Designing a nanobody against RsfS

The target is ribosomal silencing factor RsfS from an unclassified Candidatus Bipolaricaulota bacterium.

Target sequence: MHIIEDKKGTHPVILDMRDTTIPTSWFLIAEGEHPLHVRALAEELLEKLPLEPSHLEGLTEGRWVLLDYGGVVIHLFEREARSFYDLEGLWSDKVVPNPE

Starting nanobody, numbered sequentially along the chain: QVQLQESGGGLVQAGGSLRLSCTYSGQTFYIVLLGWFRQAPGKERETVATISVGRGITQYADAVKGRFTISRDNAKDTVYLEMNSLKPEDTAVYYCASRDILKGPGGFDNWGQGTQVTVSS

Here is the predicted structure of the unmutated complex.
């Protein structure tokens, strides 16, 4: 979370997935302005987090990067893609209130 | 897992219309994107249209834009492809597919068996 919060314009949101059939506790959703920004965010997470993700998709394109850390699944979207998939709207009842 | 079943294919005259249906079942909570694809003999499978589950945003291949409409009925767990002004080059097996949230952007994860659409001149 702190790595994402240190970057301007990422707009992080947390979804509480604990009462779902999806086998994780949390989604973390954030955005980059362009595919290169999204890839840079993803590469920083891969470098600085102590764990390897069990599943990683989309890094090359940078439109939607999925990093599965088990208890947390991180979704990094370019801005257009975040609006397109709208996970926060789809699961609006699971949005954790903004900590800031 | 998600199961997908297409219906509504058949033989139609050029200029005619046809409506395809695809019902989905199983772990449908995982679905974030639905789509229609087609494959003609000797050609690679191609995207026809997609619709996002969150906001219902549609995207179309250039070859079908203005003629085909994708839509869904959430109450019936069904996605449709309305095909108008059909041309012989639309002849193909049409597939319904879904993308799962945990599999990410790597493609579509679940596929139907396909339904044949044949457009005669």
């Amino acid at each position: 979370m702190h790595i994402i919060e240190d970057k301007k314009g990422t707009h992080p949101v947390i979804l509480d997935m604990r009462d779902t059939t999806i086998p994780t506790s949390w989604f973390l959703i954030a955005e980059g302005e362009h595919p290169l920004h999204v890839r840079a965010l993803a590469e920083e997470l891969l470098e600085k987090l102590p764990l390897e993700p069990s599943h990683l998709e989309g890094l090359t394109e940078g439109r939607w990067v999925l990093l599965d850390y088990g208890g947390v699944v991180i979704h990094l979207f370019e801005r257009e893609a975040r609006s397109f998939y709208d996970l926060e709207g789809l699961w609006s009842d699971k949005v954790v209130p903004n900590p800031e | 897992q998600v199961q997908l079943q297409e219906s509504g294919g058949g033989l139609v005259q050029a200029g005619g219309s046809l409506r395809l249906s695809c019902t989905y079942s199983g772990q449908t909570f995982y679905i974030v994107l639905l789509g229609w694809f087609r494959q003609a003999p000797g050609k690679e499978r191609e995207t026809v249209a997609t619709i996002s589950v969150g906001r219902g945003i549609t995207q179309y291949a250039d070859a079908v834009k203005g003629r085909f409409t994708i839509s869904r009925d959430n109450a019936k767990d069904t996605v449709y492809l309305e095909m108008n002004s059909l041309k012989p080059e639309d002849t193909a097996v049409y597939y319904c597919a879904s993308r799962d949230i945990l599999k990410g952007p790597g493609g579509f994860d679940n596929w139907g068996q396909g339904t044949q659409v044949t457009v005669s001149s």

All structures and effects on binding described here are computed predictions, not laboratory measurements.

1. Is the nanobody a worse binder after L33→P, G54→R and I101→M than its parent, the starting design? Prediction: yes, far worse. In the parent, L33 in CDR1 rests against target F84, G54 in CDR2 skims target Y85, D86 and L90, and I101 in CDR3 sits among target F27, W64, H75, L87 and W91. The variant cannot be placed reliably on the target. Proline may strain the backbone, or arginine may crowd the surface, but no mutation can be singled out. The parent stays.

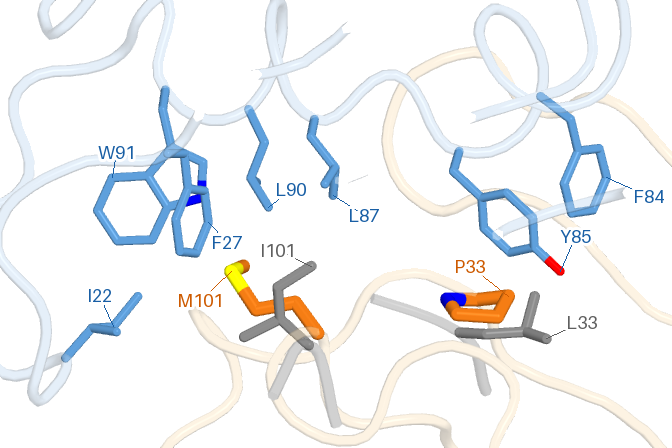
I101→M and L33→P near target F27, F84, L87 and W91, with old side chains gray, new ones orange and target residues blue. Here and below, any dashes link polar atoms that lie close in one sampled model; the description keeps to bonds found in a majority of the models.

2. Suppose we are deciding whether to order the R99→F, D100→F variant. Does it bind better or worse than the parent? Prediction: worse, by a wide margin. In the parent's CDR3, R99 hydrogen-bonds to target Y85 and D100 grazes target W64. Phenylalanines might seem good company for those rings, yet no dependable complex emerges. Trading two charged residues for bulky hydrophobic ones may reshape the loop.

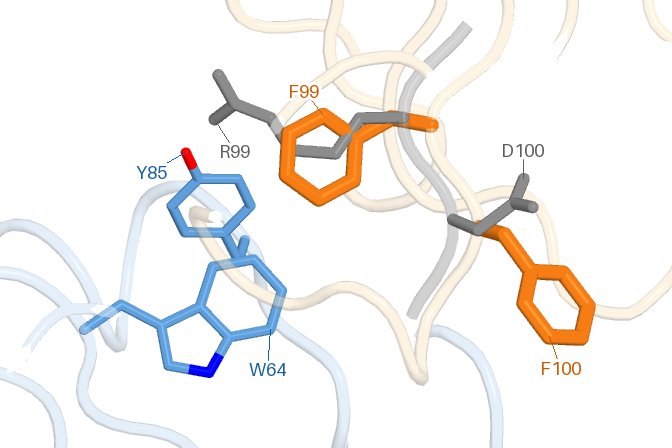
R99→F and D100→F beside target W64 and Y85.

3. Do I57→V and R99→L sacrifice binding strength? Prediction: no, strength is about the same. Valine in CDR2 touches target F84 as isoleucine does. L99 gives up the hydrogen bond to target Y85 and leans on target W64, while binder L33 gains contact with Y85. The hydrogen bond therefore looks replaceable. With nothing gained overall, the parent stays.

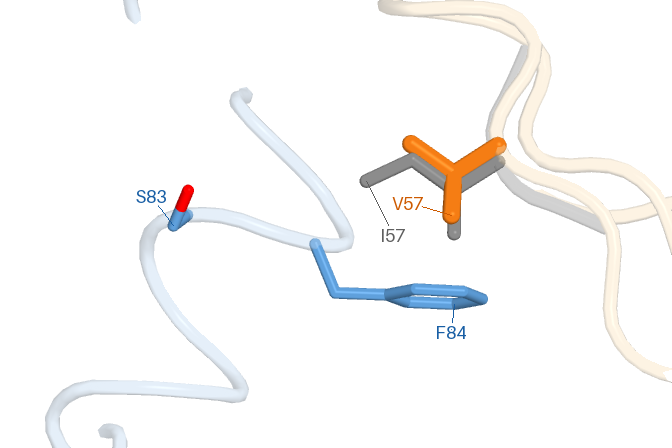
I57→V beside target S83 and F84.

4. Is the nanobody a worse binder after R55→E and G104→P? Prediction: yes, much worse. R55 in CDR2 hydrogen-bonds to target S83, including its backbone, and lies against target D86. G104 in CDR3 only brushes target W64 and L66. The variant has no trustworthy bound position. Glutamate cannot donate those hydrogen bonds and would bring negative charge close to D86, while proline would stiffen CDR3. Either could be responsible.

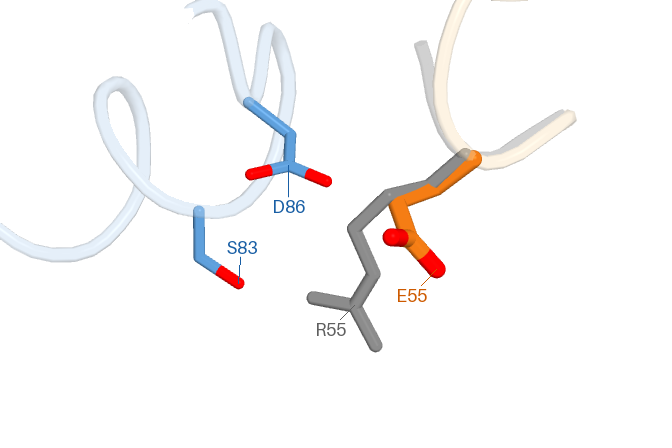
R55→E near target S83 and D86, with the variant laid onto the parent's pose.

5. If we order the I101→V variant, will it bind better or worse than the parent? Prediction: better; binding improves. Valine is one carbon smaller than isoleucine. It keeps the hydrophobic contacts with target F27, L87 and W91 and lets go of W64 and H75, while binder Y30 now reaches target P23. The smaller branched side chain probably settles more comfortably into this pocket, even though it touches less of it. This variant becomes the parent.

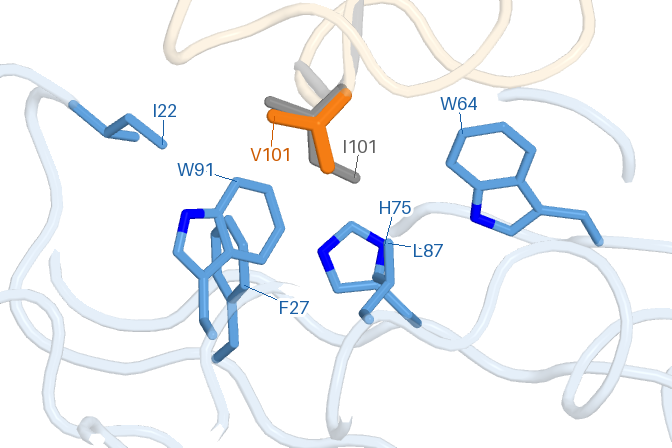
I101→V among target F27, W64, H75, L87 and W91.

6. Do L33→W, V101→W and G104→Y sacrifice binding strength? Prediction: yes, a great deal of it. Large rings replace the leucine against target F84, the valine among target F27, L87 and W91, and the glycine near target W64 and L66. No convincing complex forms in the model. Crowding is a reasonable guess, though we cannot say at which position.

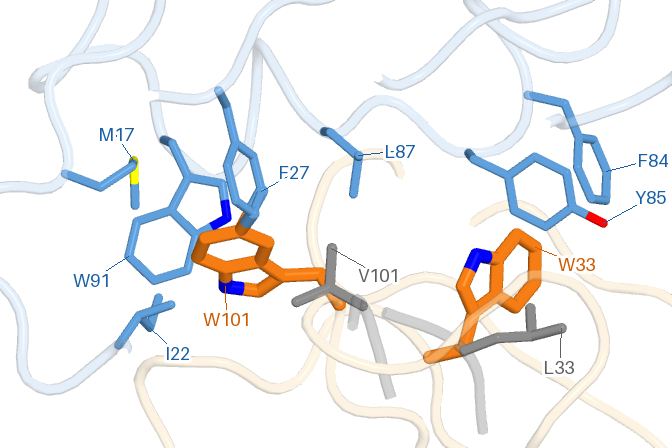
V101→W and L33→W near target F27, F84, Y85, L87 and W91.

7. Is the nanobody a worse binder after Y30→R and G54→A? Prediction: no, it binds better. In CDR1, Y30 hydrogen-bonds to the backbone of target T21 and touches I22 and P23; arginine keeps only the I22 contact. In CDR2, glycine hardly meets the target, whereas alanine's methyl group nestles against target D86 and L90. Filling that small gap is a plausible source of the gain, but the mutations are not tested separately. Both carry forward into the new parent.

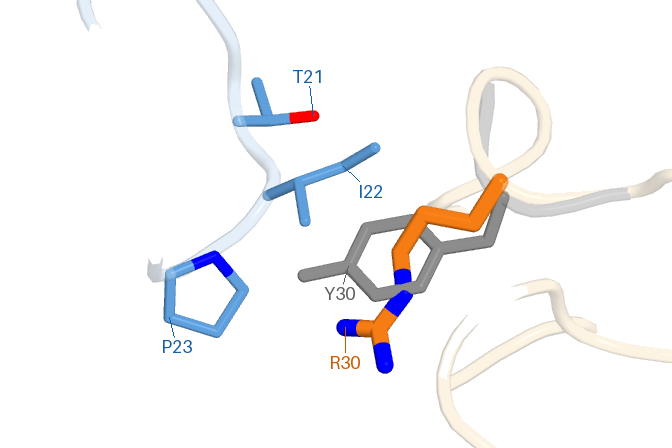
Y30→R beside target T21, I22 and P23.

8. Would a D109→N variant bind better or worse than the parent? Prediction: neither, it is about the same. This CDR3 position makes no lasting contact with the target as aspartate or as asparagine, so its charge seems to matter little. The parent stays.

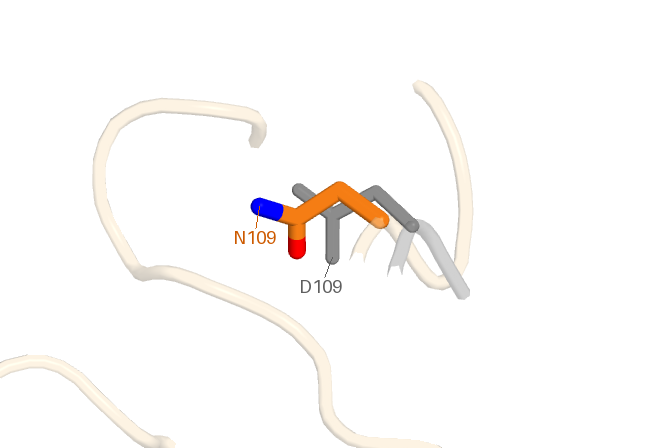
D109→N, with no target residue close enough to be drawn.

9. Do F29→L, A54→Y and P105→I sacrifice binding strength? Prediction: yes, heavily. Leucine in CDR1 meets the same target residues as phenylalanine: T20, I22 and W91. Y54 keeps target D86 and L90 and extends to G89. In CDR3, P105 lies against target E57, G58 and W64, whereas isoleucine keeps G58 and shifts to E61. Binder V101 picks up W64. Plenty of contact survives, so the loss may reflect a poorer fit, such as the missing ring at 29 or a loop no longer braced by proline.

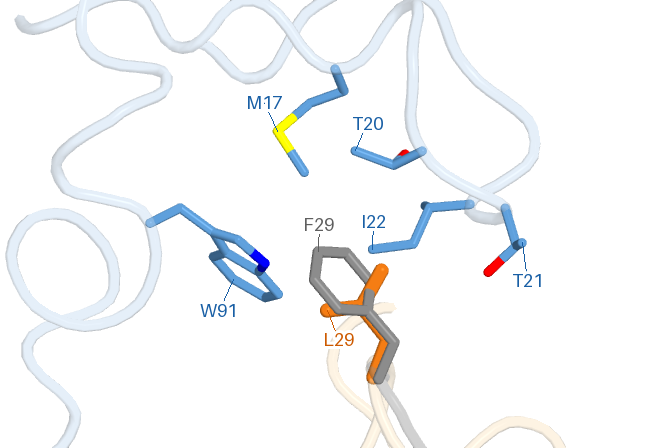
F29→L near target T20, I22 and W91.

10. Is the nanobody a worse binder after F29→L and G104→L? Prediction: yes, far worse. L29 again keeps target T20, I22 and W91. L104 trades glycine's light touch on target W64 and L66 for an equally faint one on E57, and binder V101 gains W64. These contacts do little to explain the drop. Leucine may fill the space at 29 less well than a flat ring, or CDR3 may need glycine's flexibility.

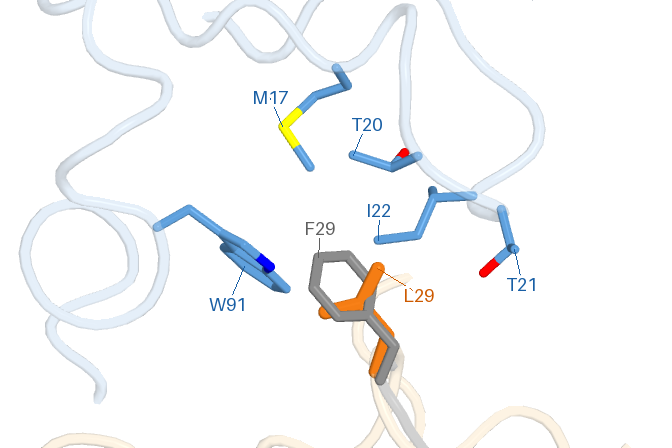
F29→L in this variant, beside target M17, T20, I22 and W91.

11. We could order the G56→N variant. Does it bind better or worse than the parent? Prediction: neither, binding hardly changes. Although it lies in CDR2 next to binder R55, position 56 has no consistent contact with the target before or after. The loop apparently accepts a small polar side chain here, but the mutation is not kept.

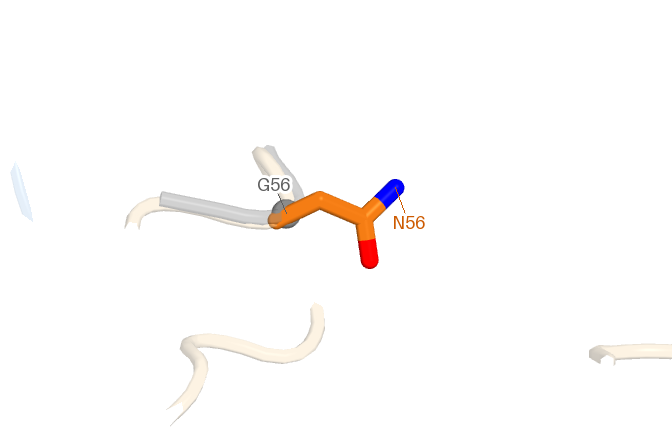
G56→N, with no target residue near enough to appear.

12. Do V101→F and G104→D sacrifice binding strength? Prediction: yes, the loss is large. The model finds no reliable way to seat this variant. Phenylalanine may overfill the space that valine occupies among target F27, L87 and W91. Aspartate puts a charge where glycine skirts the hydrophobic target residues W64 and L66, in the neighborhood of acidic E57. Either mutation could be the cause.

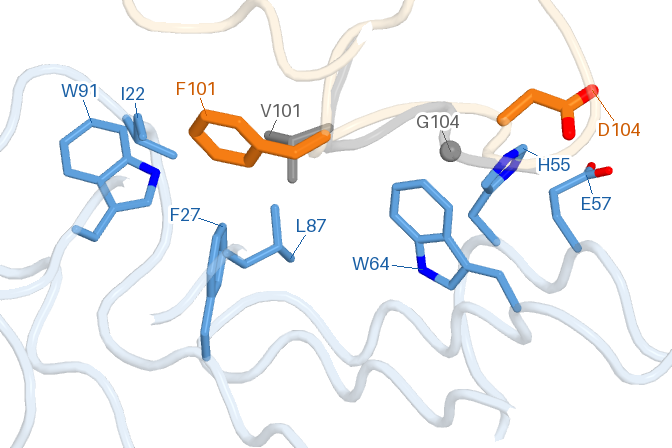
V101→F and G104→D near target F27, E57, W64, L87 and W91.

13. Is the nanobody a worse binder after V53→P, V101→I and G106→N? Prediction: yes, much worse. Proline in CDR2 loses valine's slight contact with target L90, and N106 in CDR3 grazes target E57 just as glycine does. I101 regains target W64 and H75, and binder F29 reaches target M17, so extra contact is no guarantee of improvement. Restoring isoleucine undoes an earlier predicted gain, and the other two mutations may add strain to their loops.

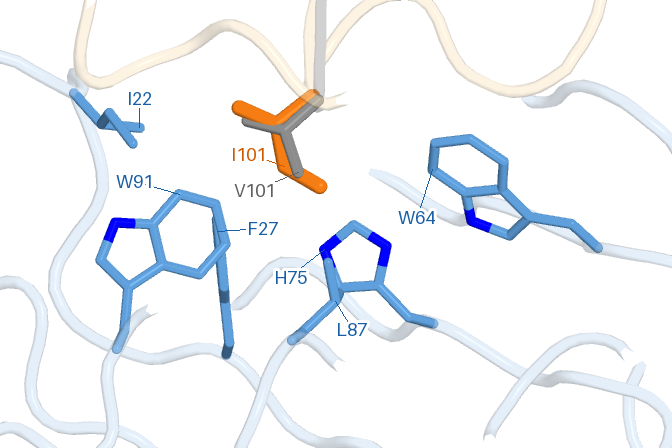
V101→I among target F27, W64, H75, L87 and W91.

14. Should we expect an L33→R variant to bind better or worse than the parent? Prediction: worse; binding drops sharply. In this parent, leucine lies against target F84 and Y85. Arginine keeps both and even adds a hydrogen bond to Y85. Since this mutation stands alone, the loss belongs to position 33. The likely reason is that the new bond cannot repay the cost of fitting a long, charged side chain against these aromatic rings.

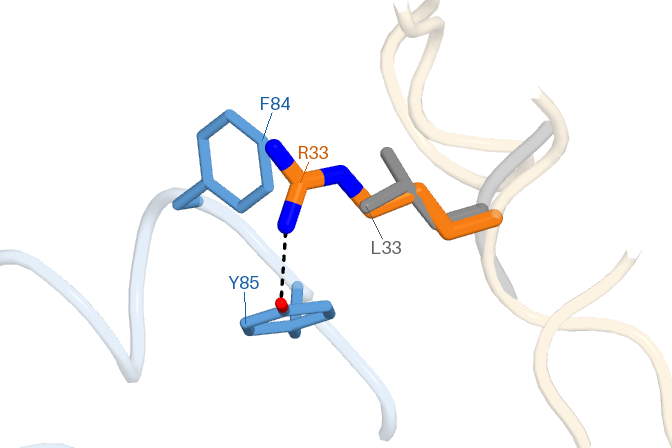
L33→R beside target F84 and Y85.

15. Do R55→L and G104→H sacrifice binding strength? Prediction: yes, binding weakens. Leucine still touches target D86 but cannot make arginine's hydrogen bonds to S83. H104 leaves target W64 and L66 and just reaches E57, while binder V101 gains W64 and binder P105 loses target G58. The missing hydrogen bonds offer a natural explanation, although the rearranged CDR3 contacts may share the blame.

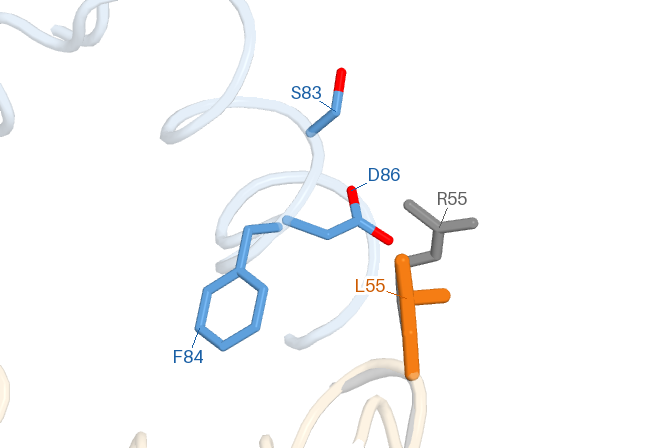
R55→L near target S83, F84 and D86.

16. Is the nanobody a worse binder after L33→Y? Prediction: yes, it binds worse. Tyrosine meets target F84 and Y85 as leucine does, but its neighbor, binder V32, loses hold of target W64 and Y85. The larger ring may nudge CDR1 out of place. Taken with the arginine result, this suggests that position 33 suits a hydrophobic side chain of moderate size.

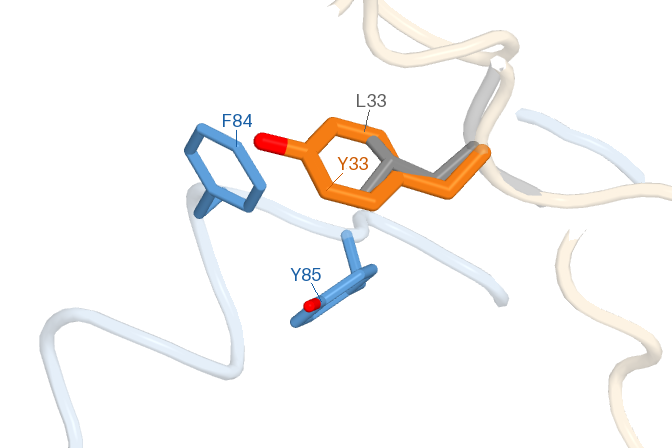
L33→Y beside target F84 and Y85.

17. Say we order the F29→L, S52→E, R99→G variant. Does it bind better or worse than the parent? Prediction: worse, and substantially so. L29 holds only target I22, losing T20 and W91. In CDR2, glutamate replaces the small serine against target F84 and also reaches Y85, setting a charge beside aromatic rings. G99 gives up the hydrogen bond to Y85. Binder V32 loses target W64 and Y85, and binder L33 loses F84. With so much shifting, the cause cannot be isolated.

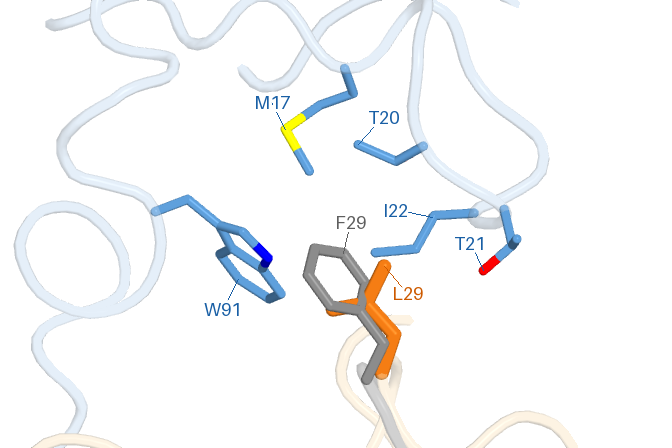
F29→L in this variant, near target T20, I22 and W91.

18. Do R30→S, S52→T and R99→G sacrifice binding strength? Prediction: no, strength improves. S30 keeps the contact with target I22, and T52 stays against target F84 with an added methyl group that may suit the ring. As in the previous variant, G99 loses the hydrogen bond to target Y85, binder V32 loses target W64 and Y85, and binder L33 loses F84. Those shared losses are thus compatible with a gain, which points to F29→L or S52→E as the trouble in variant 17. The contacts do not reveal which mutation helps here, and all three are kept.

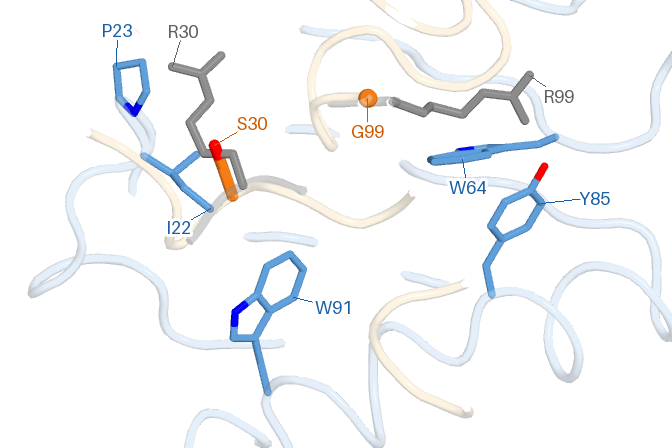
R30→S and R99→G near target I22, P23, W64, Y85 and W91.

Variant 18 is the best design overall, with a confidently modelled interface and predicted binding far better than at the start. Relative to the starting nanobody, it carries Y30→S, S52→T, G54→A, R99→G and I101→V.

Final sequence: QVQLQESGGGLVQAGGSLRLSCTYSGQTFSIVLLGWFRQAPGKERETVATITVARGITQYADAVKGRFTISRDNAKDTVYLEMNSLKPEDTAVYYCASGDVLKGPGGFDNWGQGTQVTVSS

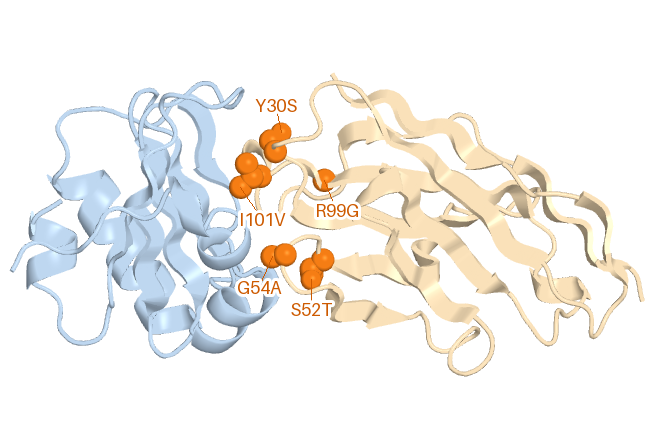
The whole final complex, with the target pale blue, the binder pale orange and the side chains that differ from the start as orange spheres.

What, then, does RsfS want from a binder? The predictions favor well-fitted hydrophobic side chains on its nonpolar surface. Binder V101 sits among target F27, L87 and W91, and its advantage over isoleucine is the only improvement traced to a single mutation. Beside it, binder L102 covers target I22, P23, F27 and V73, V32 meets target L87, and P105 rests on target E57 and W64. Binder F29 lies against target T20, I22 and W91, and its ring seems worth keeping: every variant with leucine there fares badly, though always alongside other mutations.

In CDR2, the predictions favor T52, I57 and Q59 around target F84, a small alanine at 54 against target D86 and L90, and an arginine at 55 to hydrogen-bond with target S83. The hydrogen bonds from binder positions 30 and 99 appear dispensable, and serine and glycine serve there in the best design. Asparagine at 56 or 109 makes little predicted difference.

The clearest things to avoid are arginine and tyrosine at binder position 33, where the predictions favor leucine. Less certainly, because the mutations come in groups, they argue against large side chains at 54 and 101, glutamate at 52 or 55, new prolines in the loops, and replacing G104. On this target, the predictions favor a snug fit over added bulk or extra contacts.